# Substitutions in a minibinder designed against a DUF305 protein

The target is a DUF305 domain-containing protein from Cereibacter azotoformans, and the sequence used may represent a single domain. The binding site is largely helical, with nonpolar surfaces bordered by polar side chains and a short loop. All structures and binding outcomes described here come from computation, and none has been measured.

Target sequence: MMQMRHGGGAASEGFGAVMQRMQGAMMMAMAIGDPDLAFACGMIPHHQGAISIVRTVQQHGKDQTIKAMAQKMIDDQTQEIKELTDWIGQHGQR

Starting binder, 92 residues: MSEEERERRMRELKAELIRLLEEEAAKTSNPEVKEEIEKLARVLEDEKSPFPPKAAVGEAYRELFYAVPPDSEDAEMKMDVAPLVVKILELN

This is the structural model for those sequences.
Amino acid sequence: MMQMRHGGGAASEGFGAVMQRMQGAMMMAMAIGDPDLAFACGMIPHHQGAISIVRTVQQHGKDQTIKAMAQKMIDDQTQEIKELTDWIGQHGQR
Amino acid sequence: MSEEERERRMRELKAELIRLLEEEAAKTSNPEVKEEIEKLARVLEDEKSPFPPKAAVGEAYRELFYAVPPDSEDAEMKMDVAPLVVKILELN
């Protein structure tokens, strides 16, 4: 039974929804039999969820060092999702 | 696994992914994203075989992901779509 959510502000509620979607998708990826596919597949929800969360820091954060770190995390993980997407697509043609 | 079990599981995976794609197509305001969602759904609905062609699935999946901007709300579908696509490819 899913626990009923009572968050503070809207940001807290959005954060929780992203976390639930991430967890479900990563658990689905864990059921994949090929370990290379399972890794590639599981890292996409991990990274996409992290990007969504980190954007909250960009919207509400005040410190320029933290904001710069947040942007680098978004950029790096966006590129990794692209690479994982390509690898998965190439594997499907084999 | 028997061929009958394989076909049943493939139909279940396709139905689950199609349902997700229909939900995302209804939510998006981006016509390019909607078009790519529908293209992937059509590949899954091929009536010649319960097993959609691997190359067609891989291509449609990649085109969808490329069409979805990483900073949009649409990008969150990548979390669920990717594992369902991989399960379909692996079972095939």
């Amino acid at each position: 039974m899913m626990q009923m959510r009572h968050g503070g502000g809207a940001a807290s509620e959005g954060f929780g929804a992203v976390m639930q979607r991430m967890q479900g998708a990563m658990m689905m990826a864990m059921a994949i039999g090929d370990p290379d596919l399972a890794f590639a597949c599981g890292m996409i929800p991990h990274h996409q969820g992290a990007i969504s969360i980190v954007r909250t820091v960009q919207q509400h954060g005040k410190d320029q060092t933290i904001k710069a770190m947040a942007q680098k995390m978004i950029d790096d993980q966006t590129q990794e999702i692209k690479e994982l997407t390509d690898w998965i697509g190439q594997h499907g043609q084999r | 696994m028997s061929e009958e079990e394989r076909e049943r599981r493939m139909r279940e995976l396709k139905a689950e992914l199609i349902r997700l794609l229909e939900e995302e197509a209804a939510k998006t305001s981006n016509p390019e994203v909607k078009e790519e969602i529908e293209k992937l759904a059509r590949v899954l609905e091929d009536e010649k075989s319960p097993f959609p062609p691997k190359a067609a699935v891989g291509e449609a999946y990649r085109e969808l992901f490329y069409a979805v901007p990483p900073d949009s709300e649409d990008a969150e579908m990548k979390m669920d779509v990717a594992p369902l696509v991989v399960k379909i490819l692996e079972l095939n």

The binder engages mainly through two helices. Helix 3 lies along target residues Thr85 to Gly89, while helix 4 runs from target Arg21 and Ser52, across Met28, Cys41 and Ile44, to the Ile32–Asp34 loop. All substitutions are in the binder. Each variant is compared with the parent sequence, meaning the best design at that point, and its substitutions are discarded unless stated otherwise.

## 1. A55H/V86F/K87L

A55H/V86F/K87L is predicted to bind worse than the starting design. His55 settles against target Gln93, Phe86 reaches target Ala40 and Ile44 but leaves Ile32, and Leu87 extends from target Met28 to Ala31 and Ile32. Meanwhile, binder Glu24 loses its salt bridge to target Arg21. The added bulk may shift the binder, although no single substitution can be blamed.

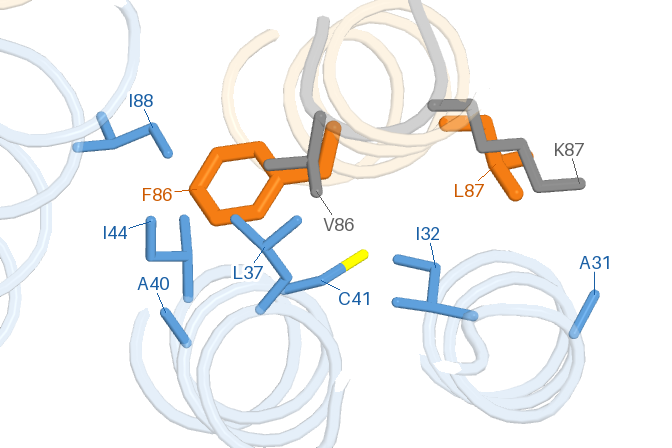
V86F and K87L near target Ile32, Leu37 and Cys41, with old side chains in gray, new ones in orange and target residues in blue. The close-ups each come from a single predicted structure, whose polar contacts are dashed; the discussion ignores those that don't recur across predictions.

## 2. E76Y

E76Y is predicted to be harmful. Glu76, on helix 4, donates no bulk beyond its flexible side chain and hydrogen-bonds to target Ser52, whereas tyrosine only rests against that serine. A large, rigid ring probably suits this polar edge of the site poorly.

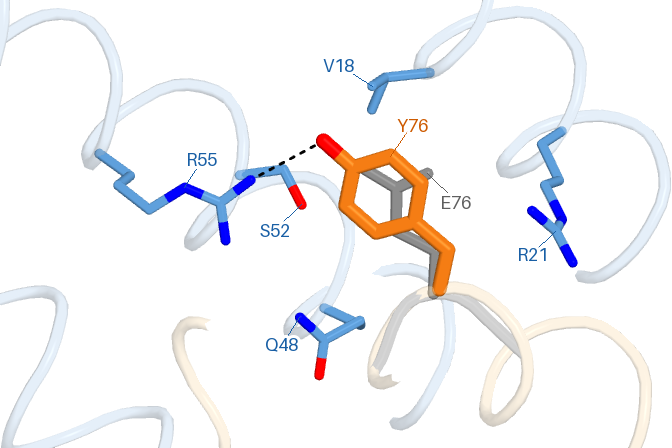
E76Y beside target Arg21, Gln48 and Ser52.

## 3. P70I/E76Q

The P70I/E76Q variant is expected to be a much weaker binder. In the loop before helix 4, Ile70 keeps proline's contact with target Thr78 and adds Ile51. Gln76 loses the hydrogen bond to target Ser52 and only grazes its surroundings. Either that loss or a loop loosened by removing proline could contribute.

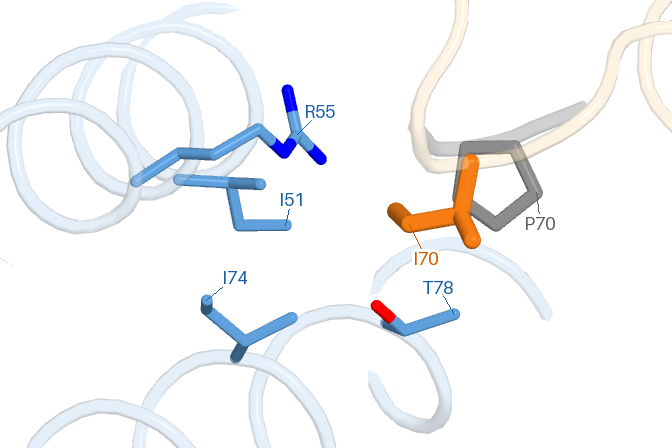
P70I with target Ile51 and Thr78.

## 4. F65W/V86E

F65W/V86E is predicted to bind far worse, and no reliable bound arrangement emerges. In the parent sequence, Phe65 lies against target Thr85, and Val86 sits among target Ile32, Leu37, Cys41 and Ile88. Burying a carboxylate in that nonpolar pocket is a plausible cause, though the larger Trp65 may also interfere.

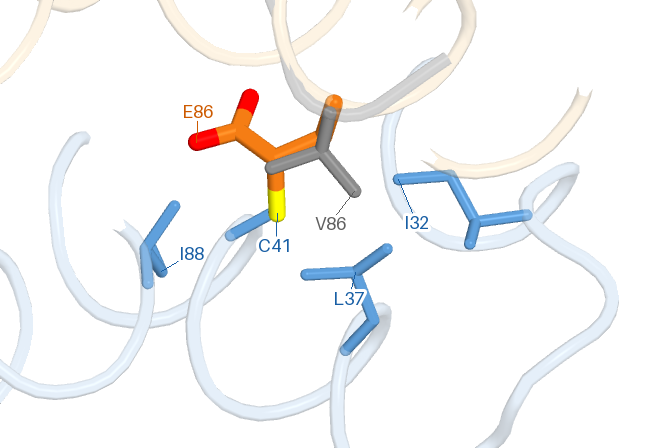
V86E and target Ile32, Leu37, Cys41 and Ile88.

## 5. K78L/D80T

K78L/D80T is predicted to be very harmful, with the binder's placement too uncertain to assign new contacts. On helix 4, Lys78 only brushes target Ile44 and Gln48, but Asp80 forms a salt bridge with target Arg21. Threonine cannot supply that charge and favors helices only weakly, so it is the likelier suspect, though it is not tested alone.

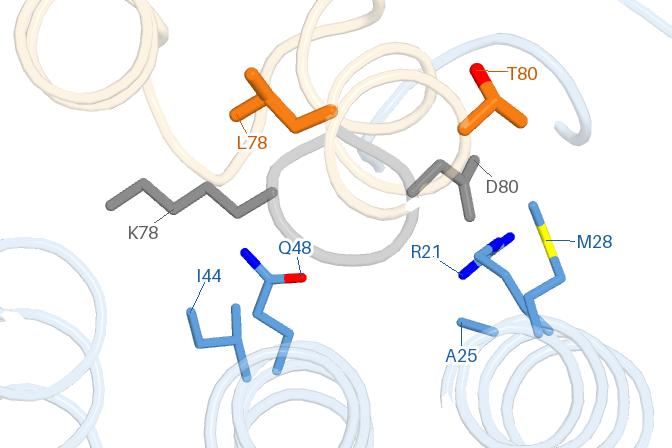
K78L and D80T with target Arg21, Ile44 and Gln48.

## 6. L89F

L89F is predicted to be helpful. Near the end of helix 4, Leu89 touches target Gly92, and phenylalanine covers both Gly92 and Gln93. Glycine leaves the target backbone exposed, which may offer a good surface for a flat ring. This variant becomes the parent sequence.

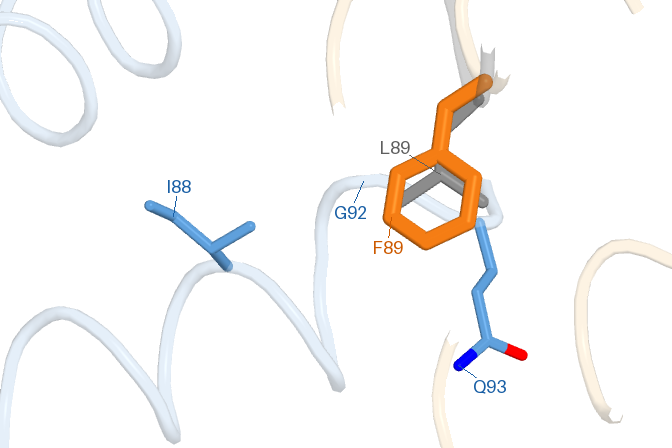
L89F alongside target Ile88, Gly92 and Gln93.

## 7. M77N

M77N is expected to yield a much weaker binder. Met77 makes only slight contact with target Arg21, and Asn77 gains a backbone hydrogen bond to it. However, binder Asp80 loses its salt bridge to that arginine, and binder Ala82 leaves target Ile44. Asparagine is a poor helix former and may disturb how helix 4 presents these residues.

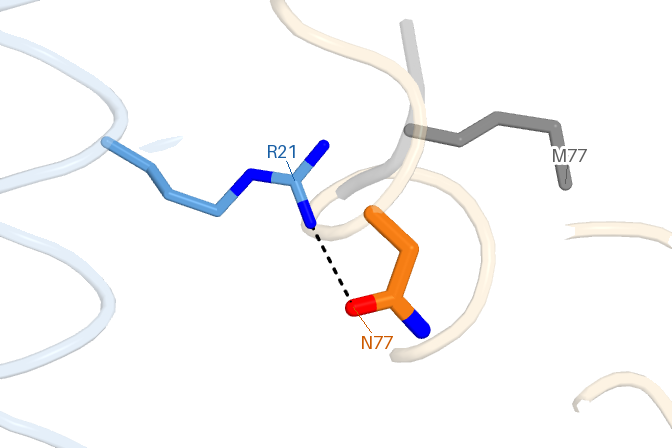
M77N next to target Arg21.

## 8. K87L

K87L alone is predicted to be harmless, with no clear benefit. Lys87 skims target Met28 and Ile32, while leucine fits against Ala31 and Ile32. The nonpolar side chain suits this patch, but binder Val86 loses contact with target Ile88, which may offset the gain.

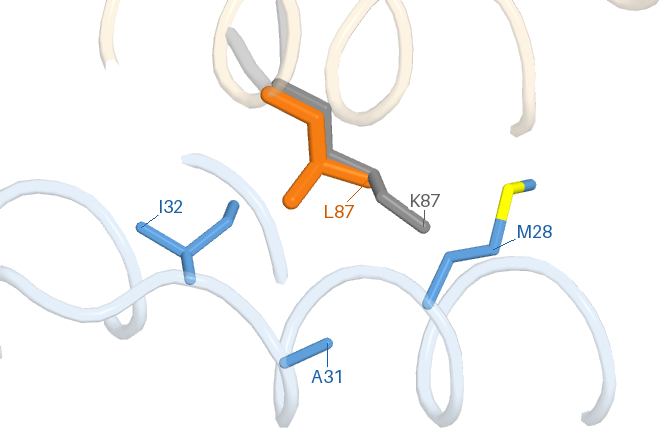
K87L with target Met28, Ala31 and Ile32.

## 9. Y61F/V86G

Y61F/V86G is predicted to bind better. On helix 3, Phe61 retains contact with target Thr85 and Ile88, giving up tyrosine's hydrogen bond to the Thr85 backbone. Gly86 leaves the pocket occupied by valine almost untouched. Elsewhere, binder Phe65 reaches target Ile44, binder Arg62 meets target Thr85, and binder Glu76 forms a salt bridge with target Arg21.

Removing bulk may let the helices seat differently, but the two contributions cannot be separated. Both substitutions pass into the parent sequence.

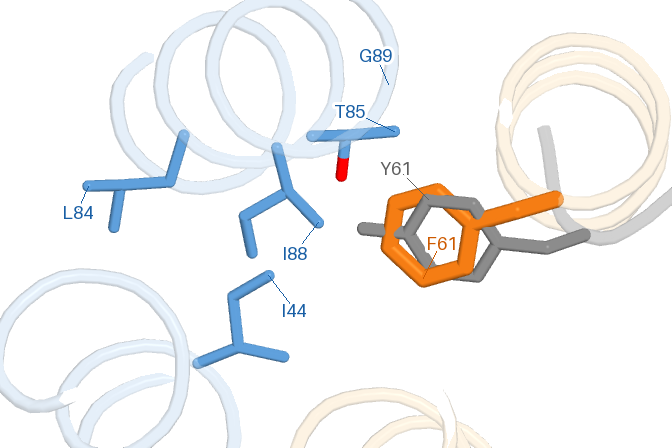
Y61F near target Thr85 and Ile88.

## 10. M77Y/E90F

The M77Y/E90F pair is predicted to be harmful. Tyr77 makes no lasting target contact, replacing a methionine that made little. Glu90 hydrogen-bonds to the backbone of target Gly33 and Asp34, whereas Phe90 can only lie against the loop. This suggests that the loop prefers a hydrogen-bond acceptor, although Tyr77 may share responsibility.

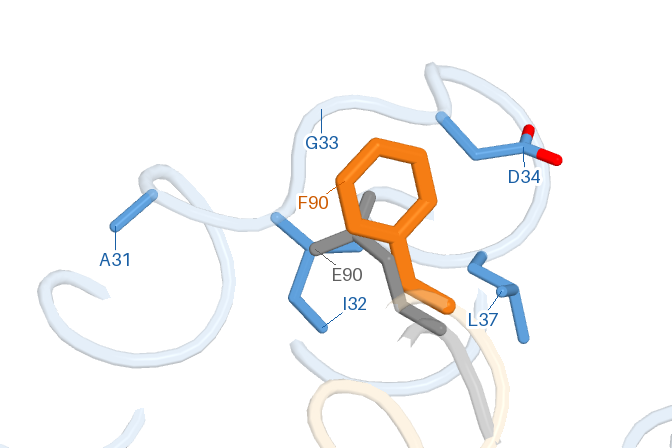
E90F at target Ile32, Gly33 and Asp34.

## 11. M79W/A82V/L84Y

M79W/A82V/L84Y is predicted to bind far worse. Met79 nestles among target Arg21, Met22, Pro45 and Gln48, and tryptophan keeps all but Arg21. Val82 adds target Cys41 to its Ile44 contact, and Tyr84 stays on target Met28. On helix 3, binder Arg62, Phe65 and Tyr66 each lose contacts, suggesting that the combined enlargement of helix 4 displaces its neighbor.

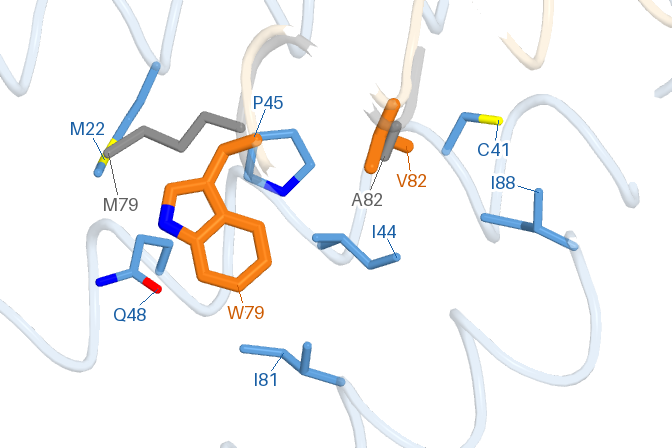
M79W and A82V with target Met22, Cys41, Ile44 and Pro45.

## 12. E76V/D80E

E76V/D80E is expected to bind about as well as the parent sequence. Val76 gives up glutamate's salt bridge to target Arg21 and makes only glancing contacts, while Glu80 preserves the bridge made by aspartate. An acid at binder position 80 may be enough to satisfy the arginine.

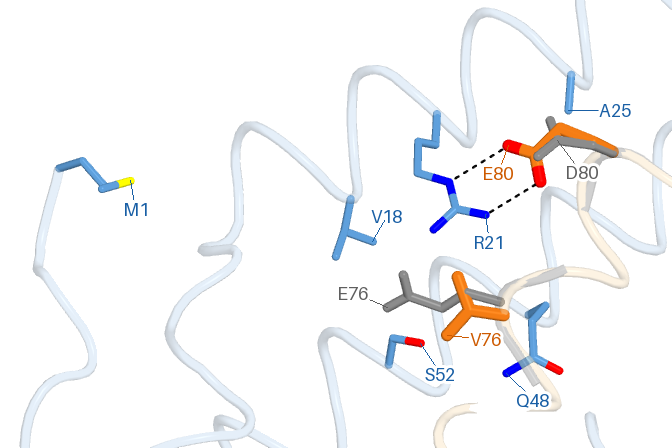
E76V and D80E around target Arg21.

## 13. A55Q/A75G/K78E

A55Q/A75G/K78E is expected to be a weaker binder. All three positions start with marginal contacts. Gln55 touches target Gln93 and makes a backbone hydrogen bond with Gly92, while the Gly75 backbone and Glu78 hydrogen-bond to target Gln48. These gains do not explain the outcome, though glycine at position 75 might destabilize helix 4.

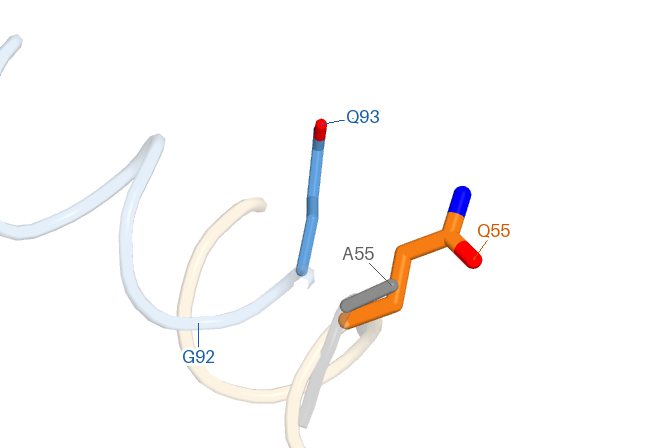
A55Q beside target Gly92 and Gln93.

## 14. A55G/Y66F/F89Y

A55G/Y66F/F89Y is predicted to be harmless overall. Gly55 gains a backbone hydrogen bond with target Gly92. Phe66, lacking tyrosine's hydroxyl, exchanges a hydrogen bond to target Asp86 for contacts with Lys82 and Thr85. Tyr89 keeps the ring's contacts, adds target Leu37 and hydrogen-bonds to the Ile88 backbone. These gains may be balanced by losses, which include the bond from binder Glu90 to target Asp34.

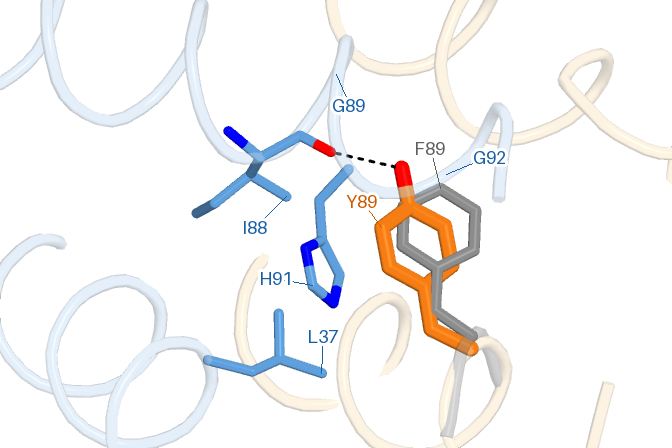
F89Y with target Leu37, Ile88, His91 and Gly92.

## 15. D80W/P83F/L84M

D80W/P83F/L84M is predicted to bind worse. Trp80 forfeits the salt bridge to target Arg21, Met84 loses leucine's contact with target Met28, and neither finds a stable partner. Phe83 covers the same target residues as proline, Ala25, Met28 and Ala29. The larger rings thus appear to offer nothing in return for the lost interactions.

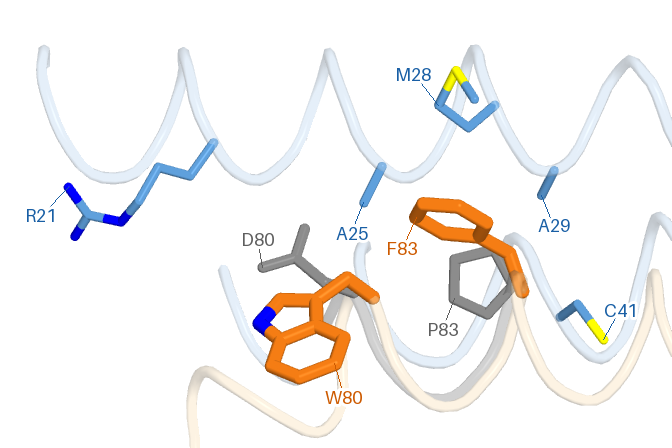
D80W and P83F near target Arg21, Ala25 and Met28.

## 16. A82W/K87M/F89W

A82W/K87M/F89W is predicted to be strongly harmful. Trp82 extends from target Ile44 to Thr85, while binder Phe61 and Arg62 both lose that threonine. Met87 keeps target Met28 but not Ile32, and Trp89 trades target His91 for Leu37. One possibility is that Trp82 intrudes on the space used by helix 3.

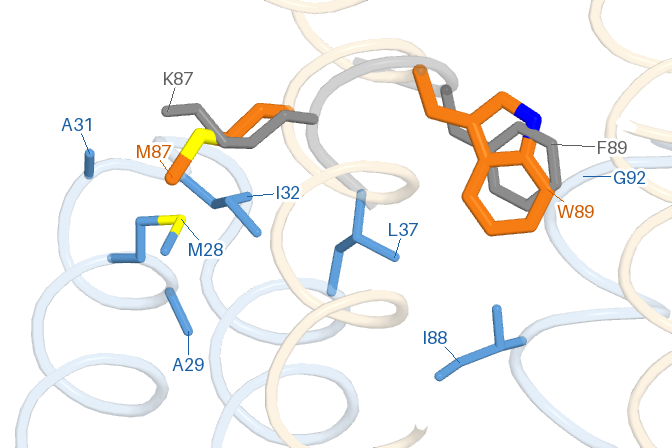
K87M and F89W with target Met28, Leu37, Ile88 and Gly92.

## 17. A82V/F89L

Little change in binding is predicted for A82V/F89L. Val82 adds target Cys41 and Pro45 to alanine's contact with Ile44, although binder Phe65 loses Ile44. Leu89 gives up the ring's coverage of target His91 and Gly92 and scarcely reaches Ile88. Since phenylalanine was favored over leucine in variant 6, valine may be compensating here.

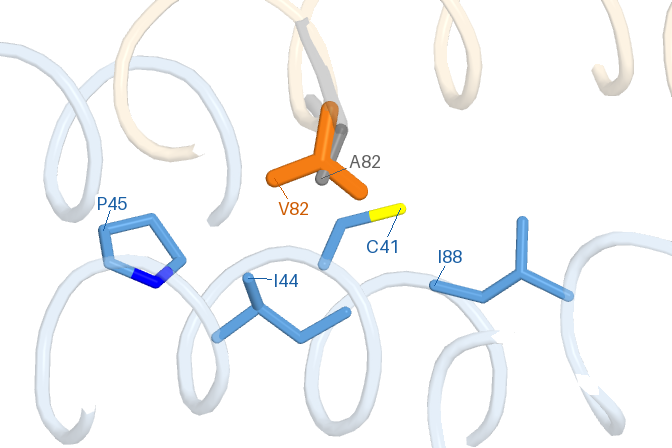
A82V among target Cys41, Ile44 and Pro45.

## 18. F61M/L84K

F61M/L84K is predicted to be harmless. Met61 occupies phenylalanine's place against target Thr85 and Ile88, so an aromatic ring seems unnecessary there. Lys84 maintains leucine's contact with target Met28, presumably through the nonpolar part of its side chain.

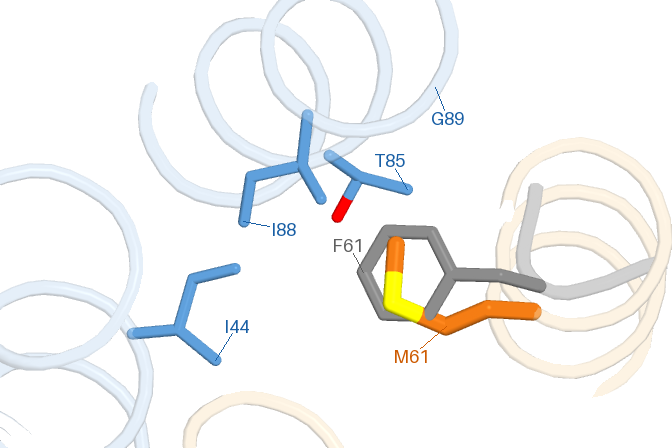
F61M with target Thr85 and Ile88.

## 19. D80E/K87L/E90D

D80E/K87L/E90D is expected to be a stronger binder. Glu80 keeps the salt bridge to target Arg21, Leu87 adds target Ala31 to its Met28 and Ile32 contacts, and the shorter Asp90 preserves the hydrogen bonds to the backbone of target Gly33 and Asp34. Binder Glu76 also gains a backbone hydrogen bond to Arg21.

K87L alone and D80E with E76V were neutral in earlier backgrounds, so the benefit may arise from E90D or from the combination. All three substitutions are retained.

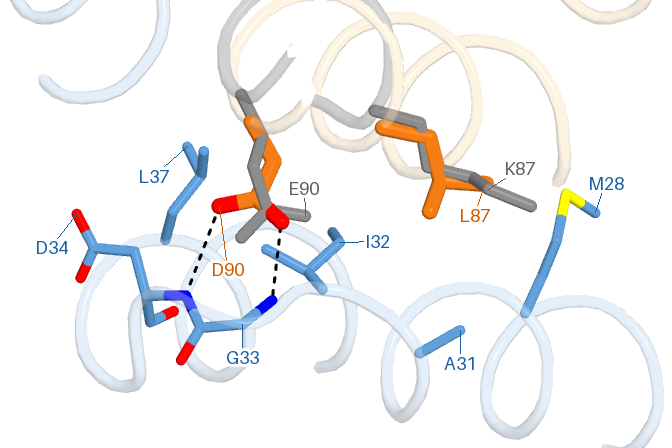
K87L and E90D with target Met28, Ala31, Ile32, Gly33 and Asp34.

## Final design

Variant 19 is the best design overall and carries Y61F/D80E/V86G/K87L/L89F/E90D. It is predicted to bind far better than the starting design, with a confidently modelled interface.

Final sequence: MSEEERERRMRELKAELIRLLEEEAAKTSNPEVKEEIEKLARVLEDEKSPFPPKAAVGEAFRELFYAVPPDSEDAEMKMEVAPLVGLIFDLN

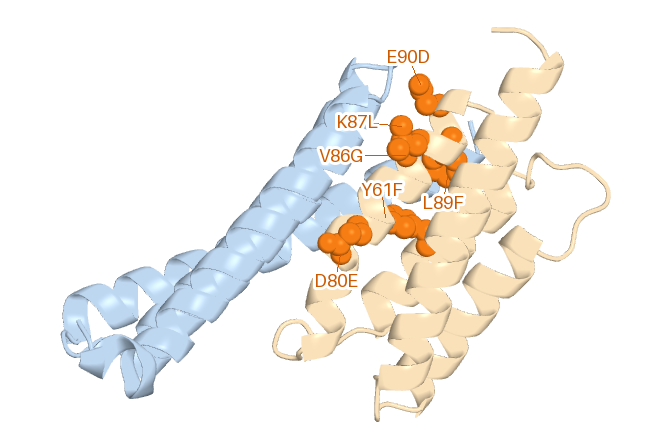
The final complex, with the target in pale blue, the binder in pale orange and side chains that differ from the start as orange spheres.

## What the predictions favor

The predictions favor a compact, mostly nonpolar face on helix 4 with an acidic anchor at each end. Binder position 80 offers Asp or Glu to target Arg21, supported by Glu76, and position 90 offers a carboxylate to the backbone of target Gly33 and Asp34. Between them, binder Met79 lies against target Met22 and Pro45, Ala82 against Ile44, Pro83 against Ala25 and Ala29, and Leu87 against Met28, Ala31 and Ile32. Binder position 86 need not fill its pocket, as glycine is accepted together with Phe61.

On helix 3, nonpolar side chains at positions 61 and 65 cover target Thr85, Ile88 and Ile44, while binder Arg62 and Tyr66 make polar contacts with target Asp86. A phenylalanine ring at binder position 89 suits the surface around target Gly92.

Tyrosine at binder position 76 and asparagine at 77 are each predicted to be harmful alone. Evidence from combined substitutions also argues against losing the acid at 80 or 90, placing a charge at 86, or crowding positions 79, 82 and 86 with large rings. Added contacts often accompany weaker predicted binding, so a substitution is best judged by what the rest of the interface keeps.